# A nanobody against a Verrucomicrobiota phosphoesterase

The target was a phosphoesterase from Verrucomicrobiota, possibly a single domain of a larger protein. The site spanned a helical patch, neighbouring strands and their connecting loops, with hydrophobic side chains set among several glutamates.

Target sequence: MKIGLISDTHGFLDPRVAEIFAGVDHILHAGDVGPHSLLLELEAIAPVTAVLGNTDMGIELKLTEVVELDGKKFLIHHIVDPYALSDELKKQVRFAKPDVIIYGHTHKKFYGRSNGVVYLNPGYSGRPKHAQERTVAILDTATPELTVEFFNL

The binder was a nanobody (VHH) of 121 residues.

Starting sequence: QVQLQESGGGLVQAGGSLRLSCTYSGQISGIYRLGWFRQAPGKERETVATITRIAGRTQYADAVKGRFTISRDNAKDTVYLEMNSLKPEDTAVYYCASISGRDSGRPYTNWGQGTQVTVSS

Folding the sequences together gives this model.
Amino acid sequence: MKIGLISDTHGFLDPRVAEIFAGVDHILHAGDVGPHSLLLELEAIAPVTAVLGNTDMGIELKLTEVVELDGKKFLIHHIVDPYALSDELKKQVRFAKPDVIIYGHTHKKFYGRSNGVVYLNPGYSGRPKHAQERTVAILDTATPELTVEFFNL
Amino acid sequence: QVQLQESGGGLVQAGGSLRLSCTYSGQISGIYRLGWFRQAPGKERETVATITRIAGRTQYADAVKGRFTISRDNAKDTVYLEMNSLKPEDTAVYYCASISGRDSGRPYTNWGQGTQVTVSS
């Protein structure tokens, strides 16, 4: 199963996203979406799970989503520090026991493991800005070790 | 697992209105699409309206377009069917259902128990 990972679109969906995510089975958006019409654009590519980011206004999204895809549990939450989980996230991680945590907010791509959990930030994907790296990711669940590839926009 | 519970059915005169509600619970993050379906006595179950949980994209059967409106409230984990200008032909048991994958041709995997709507002439 191939999963498109995107975050921090801030109202701009790069035209390359539809090409990069062509053929993915699911899209996870880690928050700071912008207008709800951006979710409709992503849903034209594949089924979407999305969470509320700190800049989102006027869209009905939950702060956290926990979804099982290809036998792996994904917890999606916008603001996460892999080295210092909030008390609320600690409770959610304890009960859900996710394999992967997808997050955003920092505008920096990240891939790492902590306490048996993979942490993934696909990075910033909004409008080009000075000195701001812009990325999305594809996660492949076909192998036991989960394969991630980042794509520059 | 997803549990679905319908409410709001009843008896109404032709031209009247009803609002159906369906509250869903359990592993709801996996829900891609919710829908309202109906089955009249002796007939096959048919799609009435569907909505995607995240983006809110709607679809309607031709027989109900302009009269029925599907909506959802993600804060309350509830999907609604506003039924206006009801006709005797709308008499059926109405079911709420959900599916976790993108497939408009696949059977829905979770179903409510149904609520009766009866429209008298």

Residues are numbered sequentially along each chain, not by an antibody scheme. Every structure and every verdict on binding came from prediction, with nothing measured.

In the starting model, the binder's CDR2 lay against target L39, L40, E43, V48 and L61, and its R53 formed a salt bridge with target E65. CDR1 reached target E65, V66 and P47, while CDR3 met target I45 and P47 through R102. The framework contributed N74 and D77, beside target E60 and K62. Each step edited the best design so far, called the reference, and was judged against it.

## CDR2 and the helical patch

Step 1 combined I54V and R57S in CDR2, and the modelled interface improved. Valine kept the isoleucine's packing against target L39 and V48 but no longer reached L61. Binder R57 had rested on target L40, whereas serine only grazed L40 and E43. Elsewhere, binder R102 gained packing against target A46, and binder N74 lost a backbone hydrogen bond to target K62. Smaller side chains may have let the loop settle better, although neither edit was tested alone. Both entered the reference.

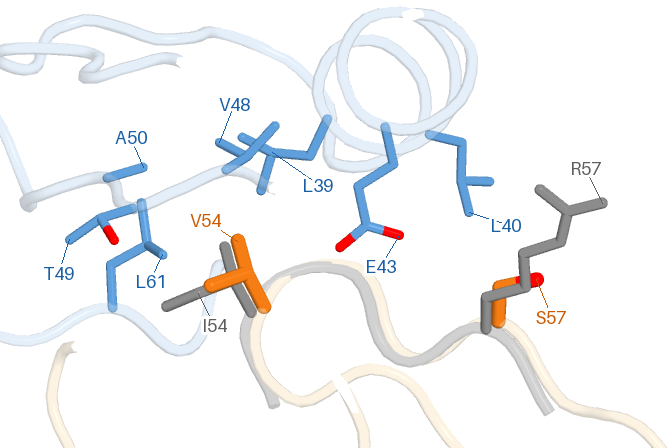
I54V and R57S beside target L39, L40, E43, V48 and L61, with old side chains in gray, new ones in orange and target residues in blue. These views use one predicted model apiece and draw its polar contacts as dashes; the text counts only contacts that most of the models share.

## The strand from target E65 to L69

Step 2, Q27N in CDR1, was predicted to be advantageous. Glutamine had brushed target E68, and asparagine lay lightly along V66, V67 and E68. The edit kept the amide and removed a methylene, which perhaps suited the space beside the strand, but such faint contacts explained little. N27 was carried forward.

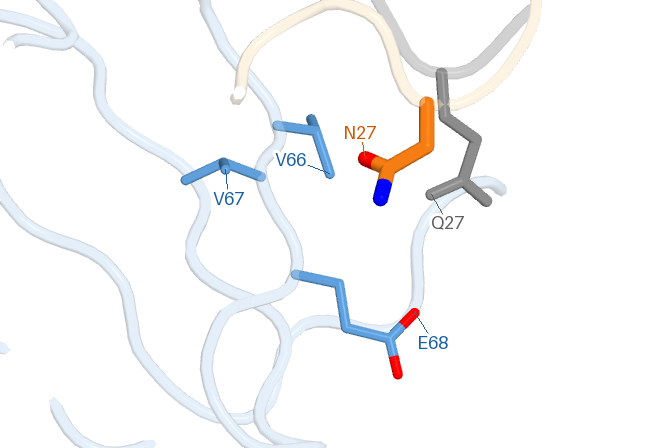
Q27N beside target V66, V67 and E68.

In step 3, R53K in CDR2 brought a predicted loss. Arginine's salt bridge with target E65 gave way to a marginal contact from lysine. Since the charge was unchanged, the reach and hydrogen-bonding geometry of the guanidinium group probably mattered. The reference kept R53.

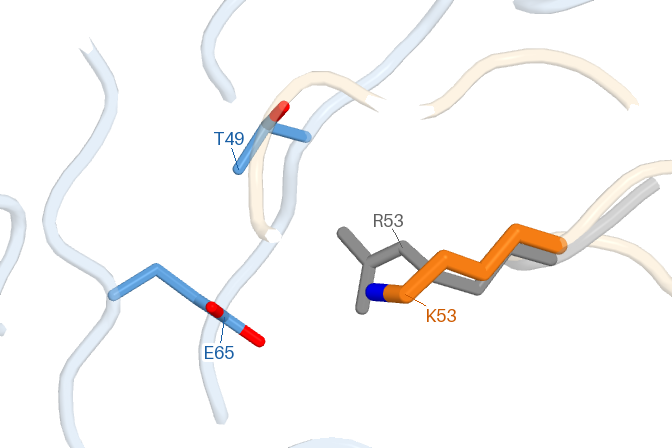
R53K with target T49 and E65.

Step 4 paired S29Y in CDR1 with R53V in CDR2 and was predicted to be severely damaging. In the reference, binder S29 nestled against target E65 and V67, hydrogen-bonded to E65 and the backbone of V66, and used its own backbone to bond to target T49. The variant could not be placed reliably on the target. Tyrosine may have been too large for that niche, and valine could not replace the R53 salt bridge, but the effects were inseparable. Neither edit was kept.

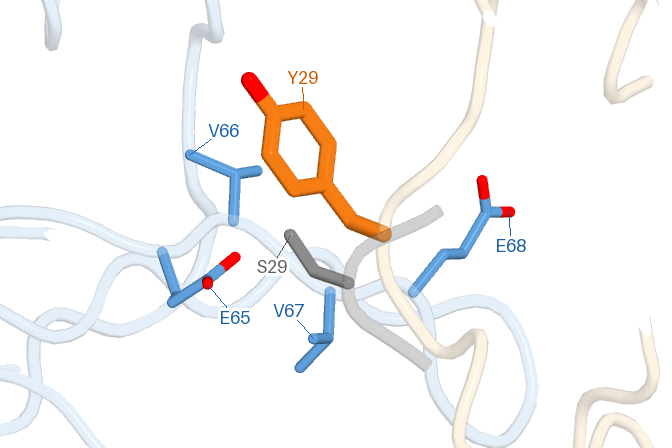
S29Y beside target E65, V66, V67 and E68.

## Around target P47 and the adjacent strands

Step 5 introduced S100L in CDR3, and the modelled interface deteriorated sharply. Serine had only skimmed target P47, and leucine found no consistent partner, while binder R53 came close to the like charge of target K62. These changes hardly accounted for so large a loss; a disturbed CDR3 conformation was one possibility. S100 stayed.

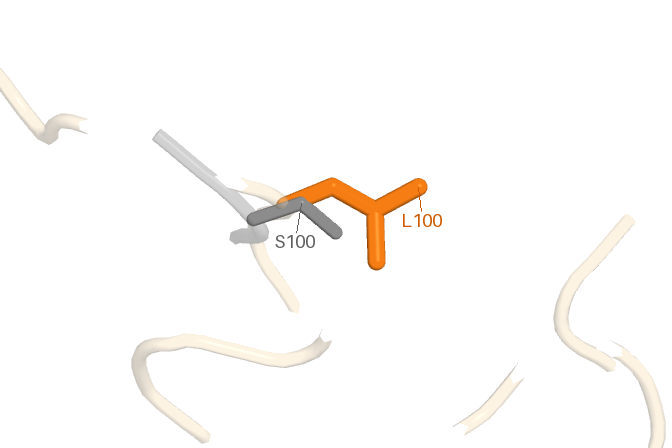
S100L, with no target residue near enough to be drawn.

G30Y in CDR1 and R53D in CDR2 made up step 6, which gave a large predicted loss. Binder G30 had been in glancing contact with target H26, T49 and V67, and the variant yielded no trustworthy arrangement. An aromatic ring could have crowded those strands, while aspartate put a negative charge where arginine had paired with target E65. Either might have sufficed, and both were discarded.

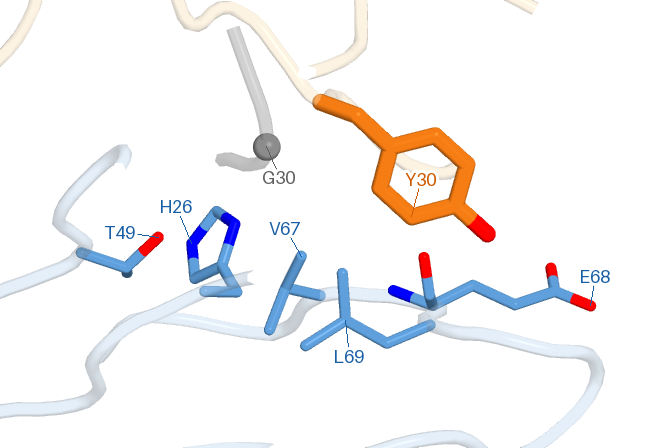
G30Y laid onto the earlier design's pose, near target H26, T49, V67, E68 and L69.

Step 7 changed CDR3 with G101S and R102Y, a pair predicted to be strongly damaging. Binder R102 had lain across target A46 and P47 and hydrogen-bonded to the backbones of V24 and I45. Tyrosine instead leaned on target M1. Binder residue 101, formerly just touching target P47, now brushed V67, E68 and L69. Arginine is well suited to donating hydrogen bonds to backbone carbonyls, so its removal plausibly released the loop, though losing glycine's flexibility may also have counted. The reference stood.

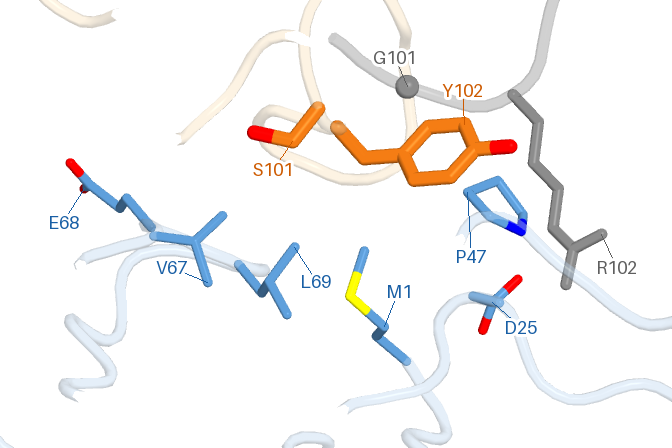
R102Y and G101S, with the old binder laid onto the new pose, near target M1, D25, P47, V67, E68 and L69.

With I28N and S29E, both in CDR1, step 8 produced a large predicted loss. Binder I28 had made only slight contact with target K62, whereas S29 had been closely engaged with target E65 and its strand. No dependable pose emerged. Glutamate at binder position 29 would probably have been repelled by target E65, and a polar replacement for I28 might have unsettled the loop itself. The pair was dropped.

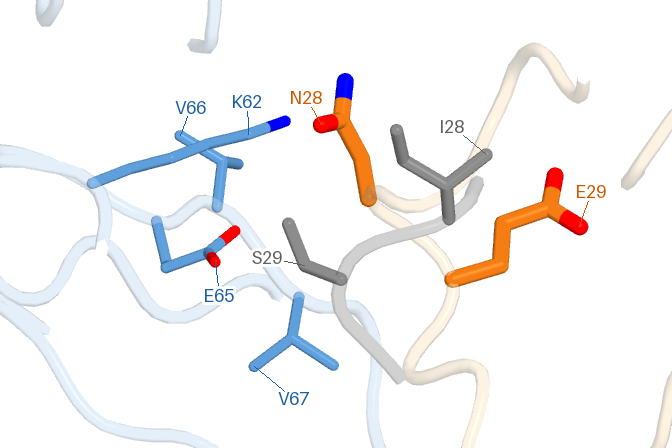
S29E and I28N laid onto the earlier design's pose, beside target K62, E65, V66 and V67.

Step 9 made the single CDR2 edit R53N, which was predicted to be severely damaging. With a short, neutral amide replacing the partner of target E65, the binder had no convincing placement. Together with the milder loss from lysine, this suggested that both charge and reach were needed here. Arginine was retained.

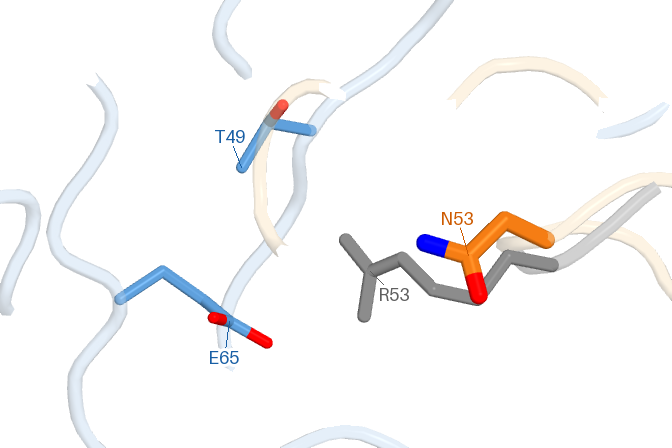
R53N with target T49 and E65.

In step 10, S29N in CDR1 accompanied S100R in CDR3, and the modelled interface deteriorated greatly. One serine had been tucked against target E65 and V67, and the other had sat at the edge of target P47. The variant's position was too uncertain for new contacts to be read. Both edits added bulk, as had the earlier edits at these positions, but the blame could not be divided. Both serines remained.

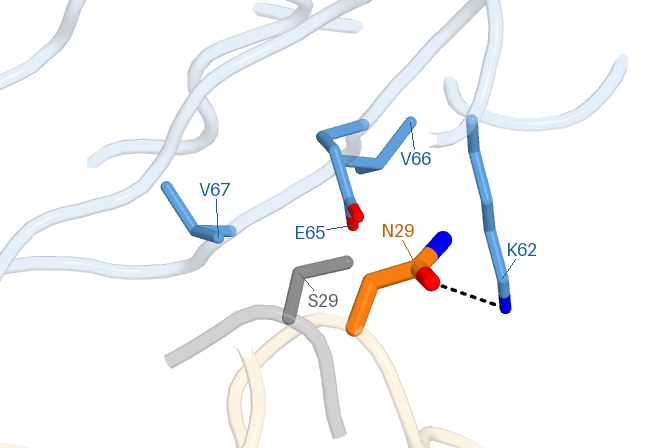
S29N among target K62, E65, V66 and V67.

Step 11 joined R53Y in CDR2 to G101Y in CDR3, at a heavy predicted loss. Again the prediction did not settle on a complex. Removing the salt bridge to target E65 was a likely cause, given the single edits of binder R53. Whether tyrosine could have fitted where binder G101 had skimmed target P47 remained unknown. Neither edit went forward.

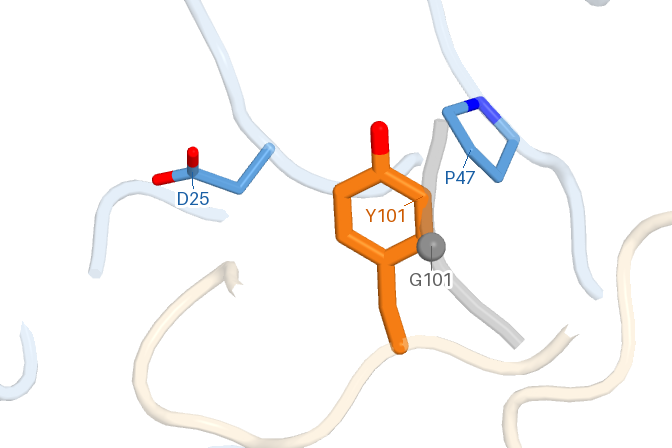
G101Y laid onto the earlier design's pose, near target D25 and P47.

## CDR1 and CDR2 across the strands and helix

Step 12, G30E in CDR1, was predicted to be damaging. Where glycine had lightly met target H26, T49 and V67, glutamate brought a negative charge close to target E68. Binder S29 lost its backbone hydrogen bond to target T49 and its packing against V67, and binder R102 lost its bond to the backbone of target I45. Binder N74 regained its backbone bond to target K62. Repulsion may have nudged the binder out of its seat, and the edit was rejected.

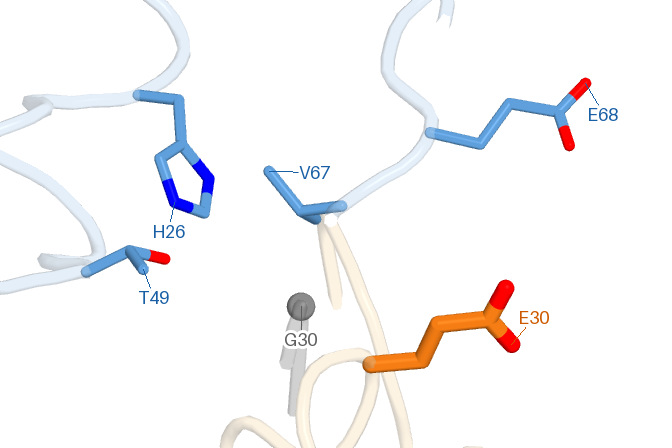
G30E near target H26, T49, V67 and E68.

Step 13 combined I28L in CDR1 with A55R in CDR2, and the predicted loss was large. Binder A55 had fitted against target L39, L40 and E43, with its backbone hydrogen-bonded to H36 and E43. The variant adopted a different pose, in which binder R55 formed a salt bridge with target E149. Binder residue 28 left target K62 to lie against target Y111, bonding backbone to backbone. Arginine probably could not fit alanine's space on the helix, although it was not tested alone. The reference was unchanged.

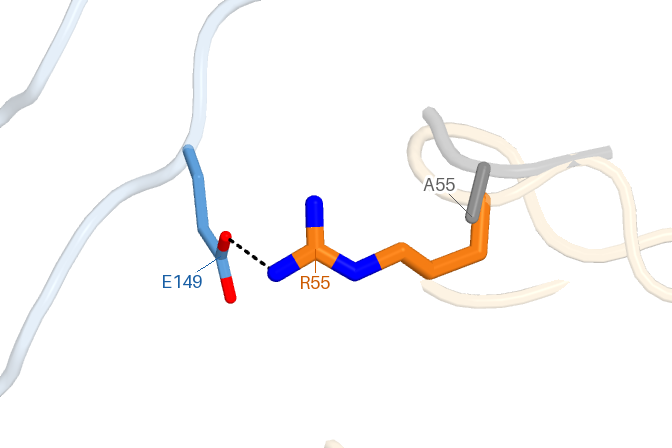
A55R with target E149, the old binder laid onto the new pose.

For step 14 the edit was G30A in CDR1, and the modelled interface improved. Alanine's own contacts were as light as glycine's, now with target H26, V67, E68 and L69, but binder N27 gained packing against target E68. A methyl group may have steadied the loop without the charge of glutamate or the bulk of tyrosine. A30 joined the reference.

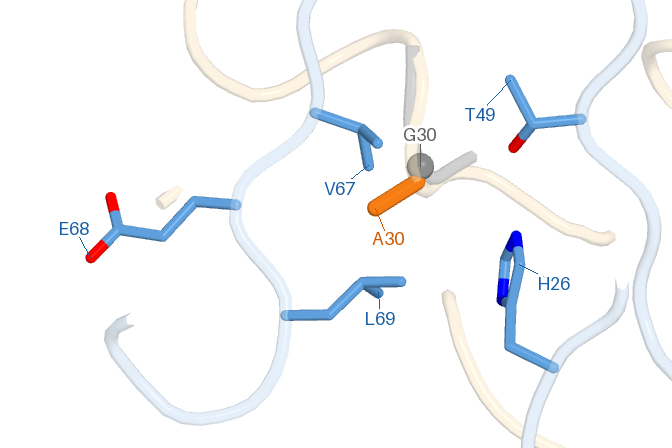
G30A near target H26, T49, V67, E68 and L69.

Step 15 applied N27Q in CDR1 and V54I in CDR2, both returns to starting residues, and was predicted to be strongly damaging. Binder N27 had rested against target E68 and hydrogen-bonded to its backbone, whereas glutamine held no lasting contact. Isoleucine recovered the contact with target L61. Meanwhile, binder S29 shifted its packing from target V67 to V66 and lost its backbone bond to T49, and framework R72 lost a salt bridge with target E60. The result agreed with step 2 in favoring asparagine, but left the separate effect of V54I unresolved. N27 and V54 stayed.

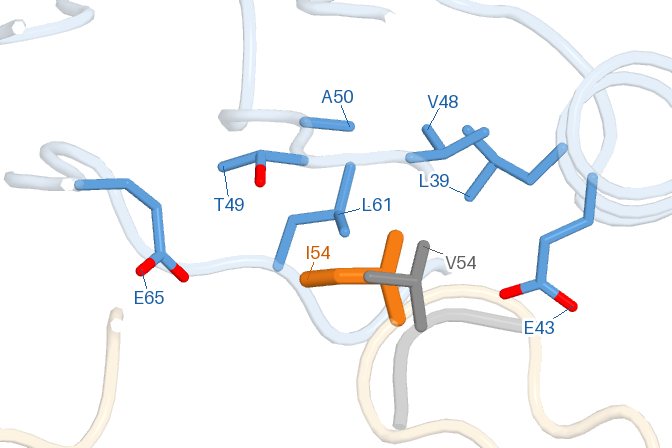
V54I among target L39, E43, V48, T49, A50, L61 and E65.

## The surface around target P47, V48 and T49

R102N in CDR3, the edit of step 16, gave a predicted loss. Asparagine made no stable contact, forfeiting arginine's hydrogen bonds to the backbones of target V24 and I45 and its packing against A46 and P47. This edit isolated binder position 102 and suggested that a polar group was insufficient without a long side chain to deliver it. R102 was kept.

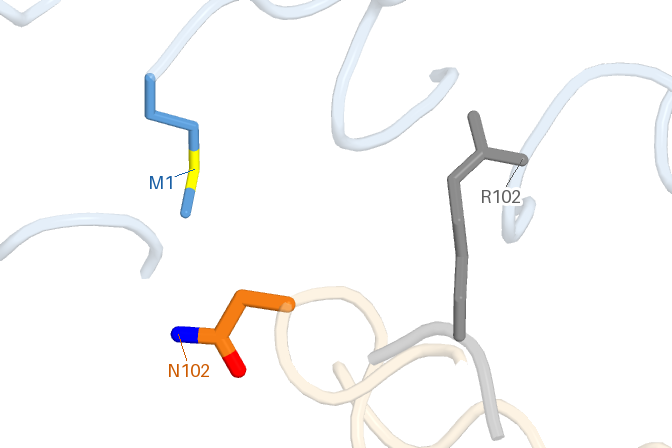
R102N with target M1, the old binder laid onto the new pose.

Step 17 brought together V54N in CDR2 and R102Y in CDR3, and the modelled interface deteriorated severely. No reliable complex was obtained. Asparagine offered a polar amide where valine had met the hydrophobic target L39 and V48, and tyrosine was unlikely to reproduce arginine's bonds to the target backbone. Both were plausible liabilities, and neither was adopted.

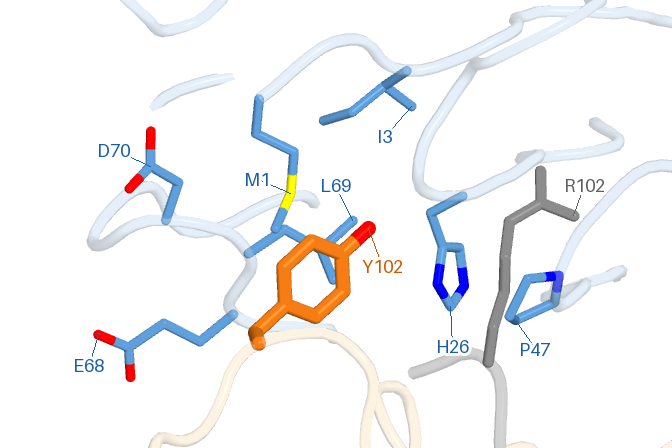
R102Y laid onto the earlier design's pose, near target M1, I3, H26, P47, E68, L69 and D70.

Step 18 made S29G and Y32F in CDR1, for a predicted gain. Glycine preserved the backbone hydrogen bond to target T49 while giving up serine's contacts with E65, V66 and V67. Phenylalanine kept tyrosine's packing against target P47 and added E43, while binder R53 came near the like charge of target K62. Serine's side chain was thus dispensable in this setting, so small size may have been its main virtue. The gain could have come from either edit or from both, and the pair entered the reference.

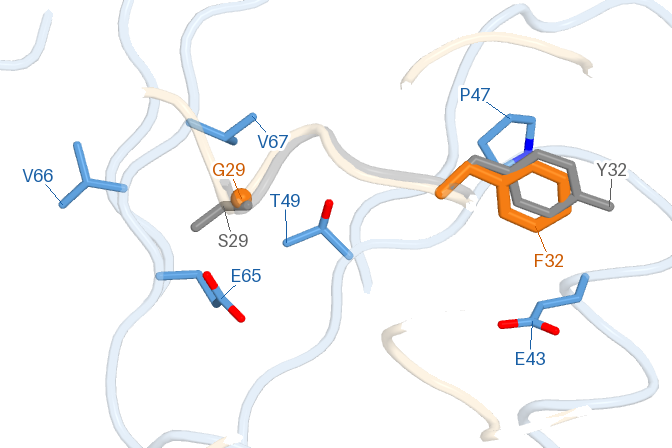
S29G and Y32F with target E43, P47, T49, E65, V66 and V67.

## The whole interface

The design from step 18 was the best overall, with a confidently modelled interface and a large predicted gain over the start. It carried Q27N, S29G, G30A, Y32F, I54V and R57S.

Final sequence: QVQLQESGGGLVQAGGSLRLSCTYSGNIGAIFRLGWFRQAPGKERETVATITRVAGSTQYADAVKGRFTISRDNAKDTVYLEMNSLKPEDTAVYYCASISGRDSGRPYTNWGQGTQVTVSS

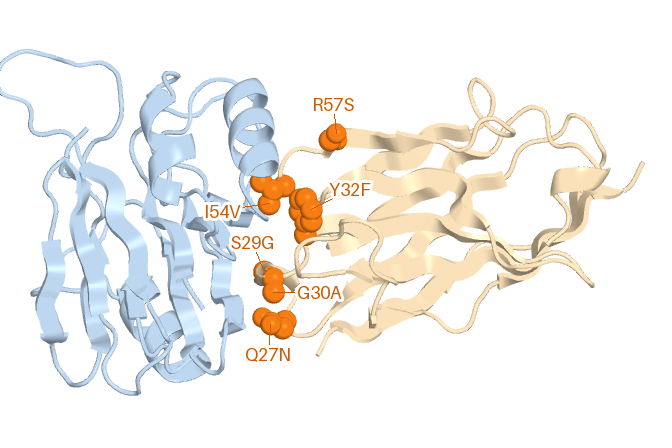
The whole final complex, with the target in pale blue, the binder in pale orange and side chains that differ from the start as orange spheres.

The predictions favored a binder with compact residues close to the target and long arginines reaching particular partners. The clearest evidence was for binder R53, paired with target E65, and binder R102, which crossed target A46 and P47 and bonded to the backbones of V24 and I45. Even lysine fell short at position 53.

In CDR1, they favored asparagine at 27 against target E68 and alanine at 30. Glycine at 29, bonded through its backbone to target T49, was favored jointly with phenylalanine at 32, over target E43 and P47. In CDR2, the small hydrophobic V54 and A55 covered target L39, L40 and V48, with serine at 57, although these positions were only edited in pairs. Binder T52 bonded to target E43, and framework R72, N74 and D77 engaged target E60 and K62, but none of these was varied.

The predictions argued against replacing either binder R53 or R102, and against acidic residues facing the strand that carries target E65 and E68. Every variant with a larger side chain at binder position 29, 55, 100 or 101 also suffered a large predicted loss, though only S100L showed this on its own.